Interviewer: The target is a CopG family ribbon-helix-helix protein from Chloroflexota: MGTIAVEEMRDIALALGLTENELFHEALVAFLRERKRQTLQLRLEILSRYAAESTVDLESKIVQGAVAEHPAWEDLITIENLDKRLKELDDYLARLSSSKGDRTQ

The starting nanobody, numbered sequentially along its chain, is: EVQLVESGGGVVQPGGSLRLSCAASGFTISDYSMSWVRQAPGKGPEWVSSIRSIGGTPLYADSVKGRFTISRDNSKNTLYLQMNSLRPEDTALYYCAKEWFRQFWPESYSSQGTLVTVSS

Modelled complex:
């Protein structure tokens, strides 16, 4: 017995002229790309708050006293974790690109 | 699956001490900047302390500097918060966080936490 979600995916794939695998692959890639875009946007928004070009630049500004230490330290921690998340998202996208490459050949 | 399980909370008198633990699974804590965050009744979340993945001196909110010490034991994949000289205003539900995102805090933390109550 299939779930309602499986049947809905089947119906949507048919309506769009895709196989279920194609729909799933395209949806997953799109989700990961959107998550990456949102992560990059947040990173840029934080850096722009301090007129900083990078995490190194932001840390330098904090140490030199060019910006107030709080919330700048908290924001630096956030950016460091966003950078780790971006690397993870790129790794996931690379894995999916390898699978897509097999299909396009 | 990423999981963070906090423990070590309790009821303590002002001036007392507690040590919080955060057992992590599904990732290696040394790969991330790990944080403690607290939420007092009726208030929004407040950042307490962080230990950076890239090293350096741990970071503390001004309200806890000199009283709290963050540490980690990579062999146990566990984060700690040693809390000394506790005050009533430290009363809160304490959470550890793998990814501290100020604007995402309520949506990105676990539902568990560990309760610290400081009262005479």
């Amino acid at each position: 017995m299939g779930t309602i979600a499986v049947e809905e995916m089947r119906d949507i794939a048919l309506a769009l002229g895709l196989t279920e695998n194609e729909l799933f692959h395209e949806a997953l890639v799109a989700f990961l790309r959107e998550r990456k875009r949102q992560t990059l946007q947040l990173r840029l928004e934080i850096l722009s708050r301090y007129a900083a070009e990078s995490t190194v630049d932001l840390e330098s500004k904090i140490v030199q006293g060019a910006v107030a230490e709080h919330p700048a330290w908290e924001d630096l921690i956030t950016i460091e974790n966003l950078d780790k998340r971006l690397k993870e998202l790129d790794d996931y996208l690379a894995r999916l690109s390898s699978s897509k490459g097999d299909r396009t050949q | 699956e990423v999981q963070l399980v906090e423990s070590g909370g309790g009821v303590v008198q002002p001036g007392g001490s507690l040590r919080l633990s955060c057992a992590a699974s599904g990732f290696t804590i040394s790969d991330y900047s790990m944080s403690w965050v607290r939420q007092a009744p009726g208030k929004g979340p407040e950042w307490v302390s962080s230990i950076r993945s890239i090293g350096g001196t741990p970071l503390y909110a001004d309200s806890v500097k000199g009283r709290f010490t963050i540490s980690r034991d990579n062999s146990k994949n566990t984060l700690y918060l040693q809390m000394n000289s506790l005050r009533p205003e430290d009363t809160a539900l304490y959470y550890c966080a793998k990814e501290w995102f100020r604007q995402f805090w309520p949506e990105s933390y676990s539902s568990q936490g560990t309760l610290v109550t400081v009262s005479s």

Designer: All structures and outcomes here are predicted, not measured, and real binding may differ.

Interviewer: Will changing the binder's S to M at position 33 and L to I at 59 strengthen binding?

Designer: No, predicted binding is far weaker. S33 hydrogen-bonds to target E80 and N81, and both original residues rest against target I77. The variant cannot be placed reliably, so its contacts are unknown.

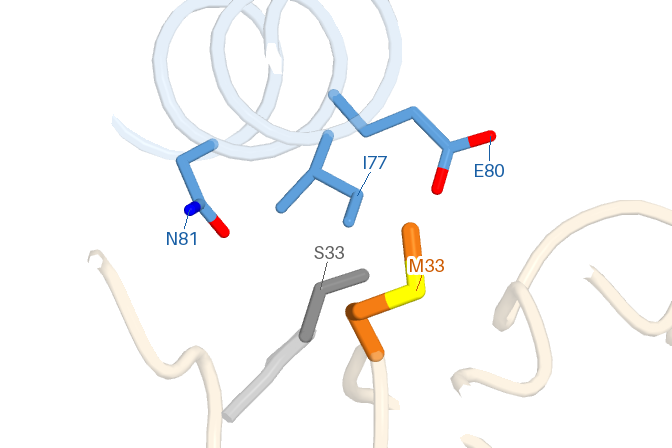
S to M at 33 near target I77, E80 and N81, with the old side chain gray, the new orange and target residues blue. Each close-up shows one of several predicted models, with close polar atoms joined by dashes; a bond that most other predictions lack is treated as absent in the text.

Interviewer: Would D to A at 31, L to W at 59 and K to Y at 98 give a firmer hold?

Designer: No, a looser one is expected, with no dependable pose. L59 lies against target W73 and I77, where tryptophan may be too bulky, though any of the three mutations could be responsible.

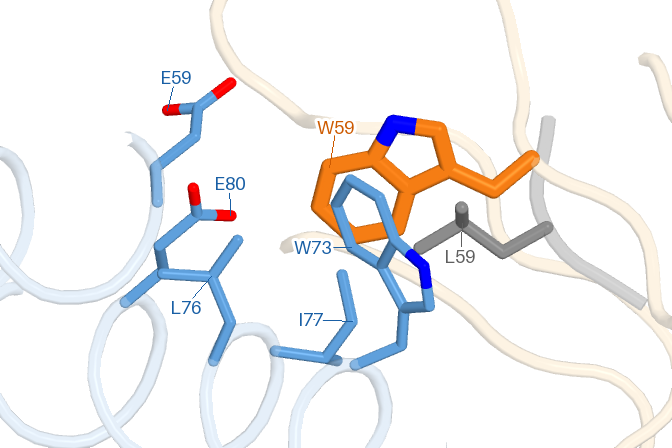
L to W at 59 near target W73 and I77.

Interviewer: Are Y to R at 32 and R to H at 102 likely to harm binding?

Designer: Yes, harm is predicted. Y32 hydrogen-bonds to target E88, and R102 forms a salt bridge with target D75. The new contacts are uncertain, but mostly neutral histidine would poorly replace that charge.

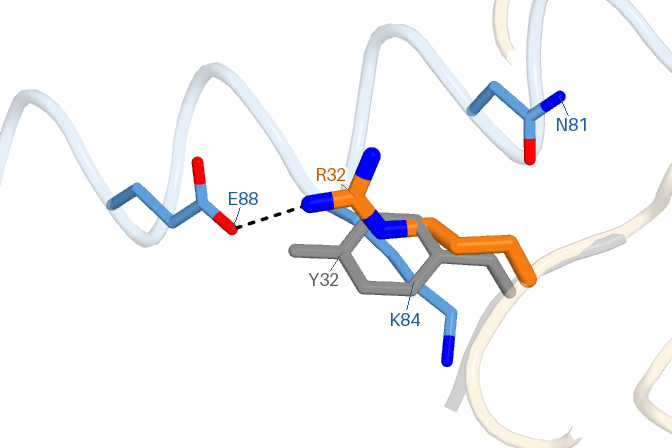
Y to R at 32 near target K84 and E88.

Interviewer: Will Y to F at 32 and S to R at 50 engage the target more strongly?

Designer: No, far less strongly in the prediction, which leaves the pose unresolved. Phenylalanine lacks the hydroxyl for bonding to target E88, and arginine may not fit where little S50 meets target I77.

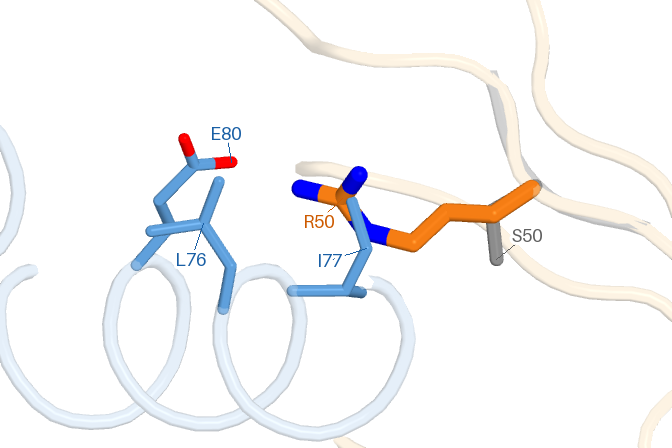
S to R at 50, overlaid on the working design's pose, near target I77.

Interviewer: Would S to N at 33 with S to M at 50 hold more firmly?

Designer: No, the computed hold is far weaker. Both serines touch target I77, so enlarging them together may crowd that helix. Without a trustworthy pose, that remains a guess.

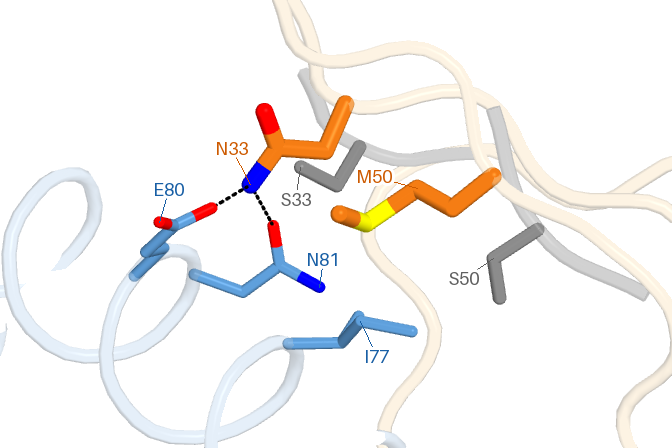
S to N at 33 and S to M at 50 near target I77, E80 and N81.

Interviewer: Are S to A at 33 and R to L at 52 likely to hurt?

Designer: Yes, badly, the model predicts. R52 forms salt bridges with target E59 and E80, and S33 also bonds to that E80. The new arrangement is unclear, but neither nonpolar side chain can supply those interactions.

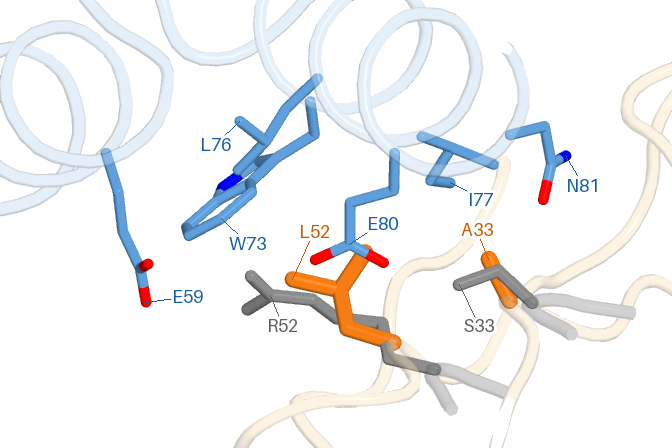
R to L at 52 and S to A at 33 near target E59, I77 and E80.

Interviewer: Will S to R at 33 and E to Q at 99 strengthen binding?

Designer: No, expected binding is far weaker, with no settled pose. Glutamine removes the charge pairing E99 with target R85, and arginine may overfill serine's place. The start remains the working design.

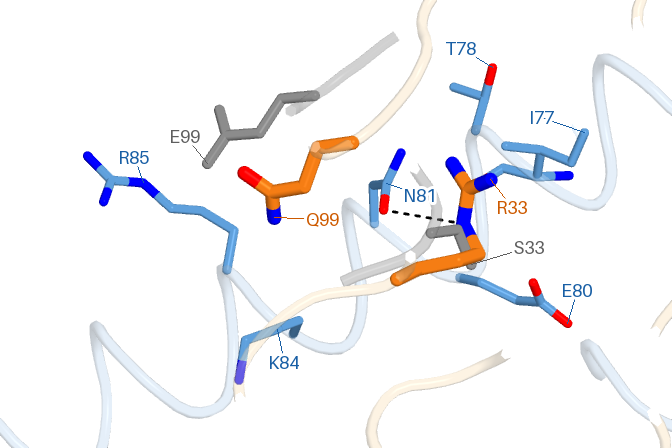
S to R at 33 and E to Q at 99 near target E80, N81 and R85.

Interviewer: Would I to K at 54 and F to L at 101 tighten the hold?

Designer: Yes, the predicted hold is firmer, and both enter the working design. I54 only grazes target E80, whereas lysine forms a salt bridge with it. L101 keeps phenylalanine's contacts with target T78 and L82 and adds N81. Elsewhere, binder W100 gains a hydrogen bond to target E74, while binder Y32 and S33 lose theirs to target E88 and E80. Neither mutation can be credited alone.

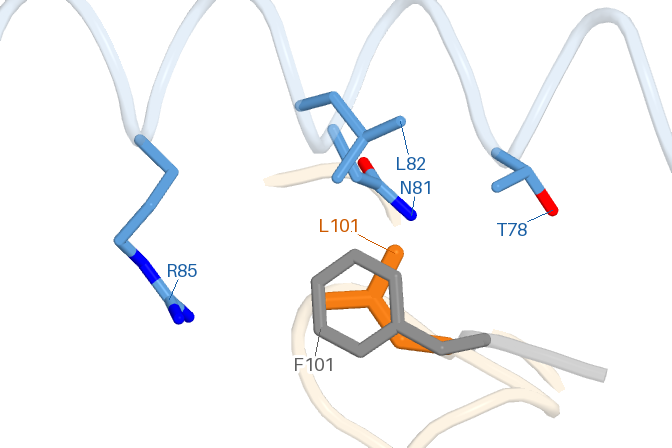
F to L at 101 near target T78, N81 and L82.

Interviewer: Are Y to F at 32 and S to I at 35 likely to be harmful?

Designer: Yes, a large loss is predicted. Y32 leans on target K84, as phenylalanine could too, and S35 hardly reaches target I77. With the variant's placement uncertain, these contacts explain little.

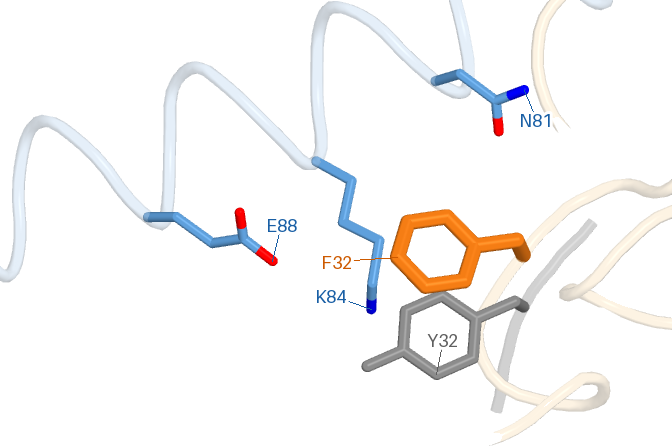
Y to F at 32 near target K84 and E88.

Interviewer: Will Y to Q at 32, K to D at 54 and W to Q at 100 improve engagement?

Designer: No, modelled binding falls sharply, with no reliable pose. Aspartate may repel target E80, which K54 attracts. The binder also gives up two aromatic residues: Y32 against target K84, and W100, bonded to target E74 and N81.

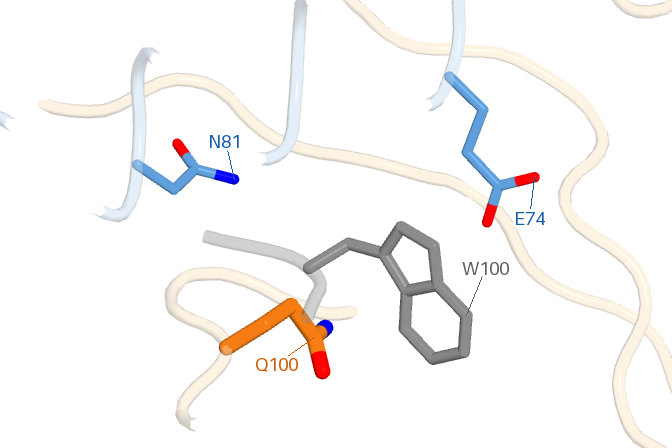
W to Q at 100, overlaid on the working design's pose, near target E74 and N81.

Interviewer: Would K to Y at 54 and W to F at 100 grip more firmly?

Designer: No, far less firmly, by prediction. The new geometry is unknown, but tyrosine cannot form the salt bridge to target E80, and phenylalanine lacks tryptophan's ring NH for bonding to target E74.

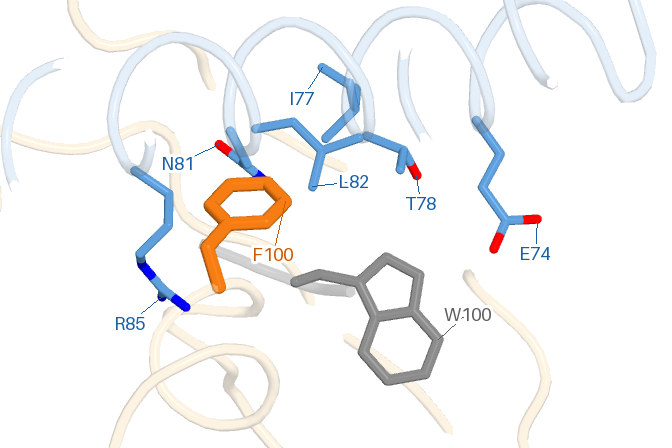
W to F at 100, overlaid on the working design's pose, near target E74, T78 and N81.

Interviewer: Are S to R at 33 and R to K at 102 likely to do damage?

Designer: Yes, severe damage is expected, and no clear pose emerges. Lysine keeps the charge that pairs R102 with target E74, but has less reach. S33 only brushes target I77 and N81, yet arginine might again be too large.

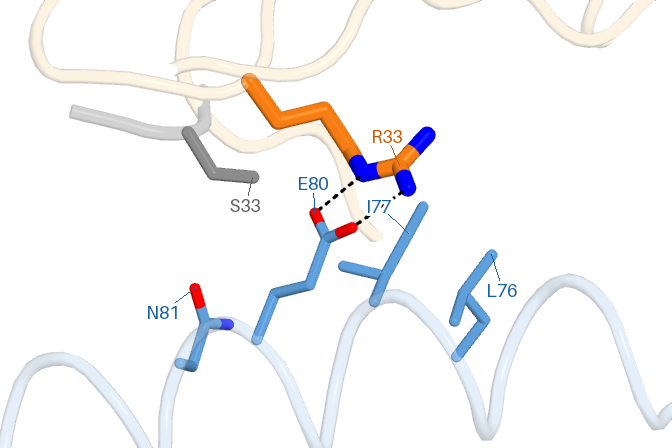
S to R at 33 near target I77, E80 and N81.

Interviewer: Will E to N at 99 and Q to W at 103 make binding stronger?

Designer: No, computed binding is far weaker, and the pose is doubtful. Asparagine forfeits E99's salt bridge, now with target K84, and tryptophan may be cramped where Q103 meets target L42.

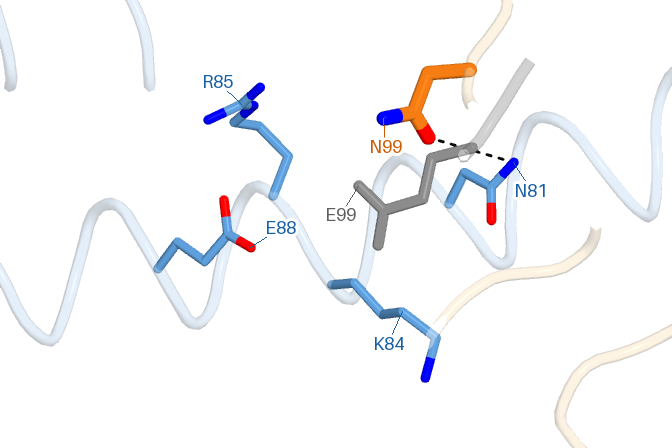
E to N at 99 near target N81, K84 and E88.

Interviewer: Would D to L at 31 and S to R at 50 hold the target more firmly?

Designer: No, the predicted hold is much looser, with no credible placement. D31 contacts target K84 through a backbone hydrogen bond, while S50 sits against target I77. Every trial enlarging S50 fares badly, suggesting limited room, although none changes it alone.

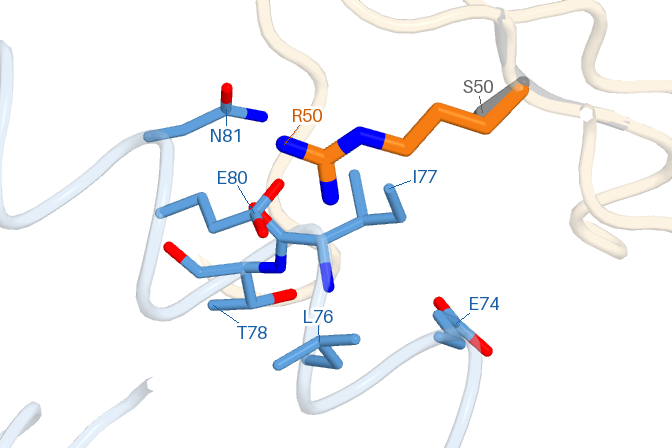
S to R at 50, overlaid on the working design's pose, near target E74, I77 and E80.

Interviewer: Are K to I at 54, L to I at 101 and P to D at 106 likely to harm binding?

Designer: No, they are predicted to help, and all three join the working design. Restoring I54 gives up the salt bridge to target E80, so that bridge appears dispensable. Like leucine, I101 touches target T78, N81 and L82, and neither residue at 106 makes a lasting target contact. Binder W100 and F104 gain packing against target E74 and L42 respectively, but the mutated residues' own contacts don't explain the improvement.

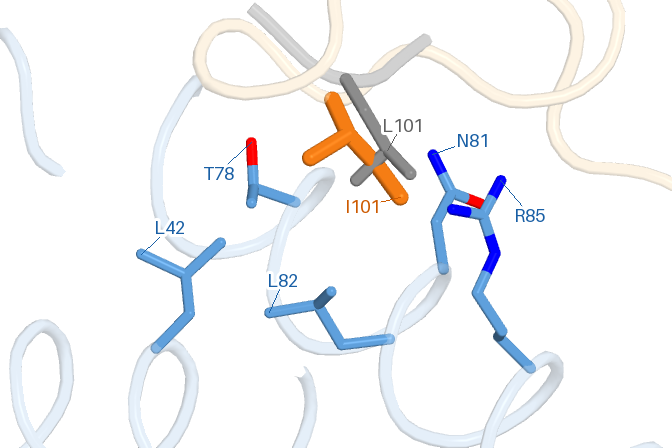
L to I at 101 near target T78, N81 and L82.

Interviewer: Will S to N at 33 and I to V at 101 engage the target more strongly?

Designer: Yes, predicted binding is stronger, and both are kept. Where S33 only skims target E80 and N81, asparagine hydrogen-bonds to both and rests against target I77. V101 retains target T78 and L82 but loses N81. The amide's longer reach plausibly helps, though its effect isn't isolated. Its earlier poor showing may reflect the accompanying methionine at 50.

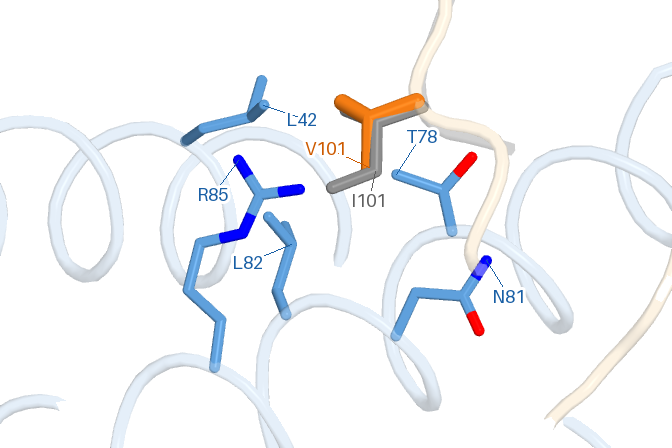
I to V at 101 near target T78 and L82.

Interviewer: Which design ranks highest overall?

Designer: This last one, predicted to be far better than the start, with moderate confidence in its interface. It carries S to N at 33, F to V at 101 and P to D at 106: EVQLVESGGGVVQPGGSLRLSCAASGFTISDYNMSWVRQAPGKGPEWVSSIRSIGGTPLYADSVKGRFTISRDNSKNTLYLQMNSLRPEDTALYYCAKEWVRQFWDESYSSQGTLVTVSS

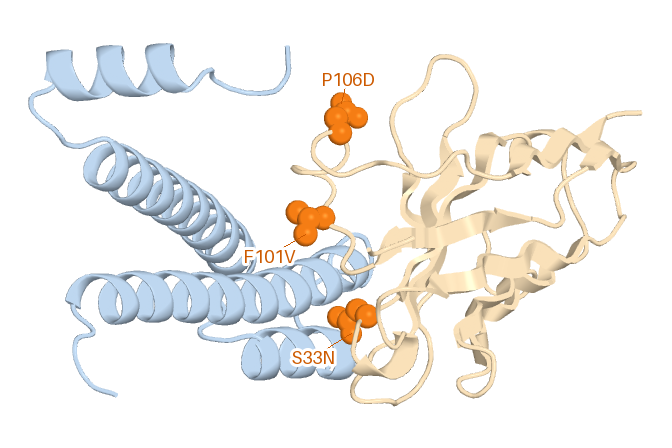
The final complex, with the target pale blue, the binder pale orange and side chains differing from the start as orange spheres.

Interviewer: What does this target want from a binder?

Designer: The predictions favor close packing on its helices, with polar partners for its glutamates. For packing, that means a small residue at binder position 50 and leucine at 59 against target I77, an aliphatic residue at 101 against target T78 and L82, and binder Q103 and F104 against target L42. For polar contacts, binder N33 bonds to target E80 and N81, binder R52 pairs with target E59 and E80, and binder W100 and R102 engage target E74.

They disfavor bulk at binder position 50, long side chains at 33, and replacing binder Y32, R52, L59, E99, W100 or R102. Because every trial combines mutations, each preference is an inference.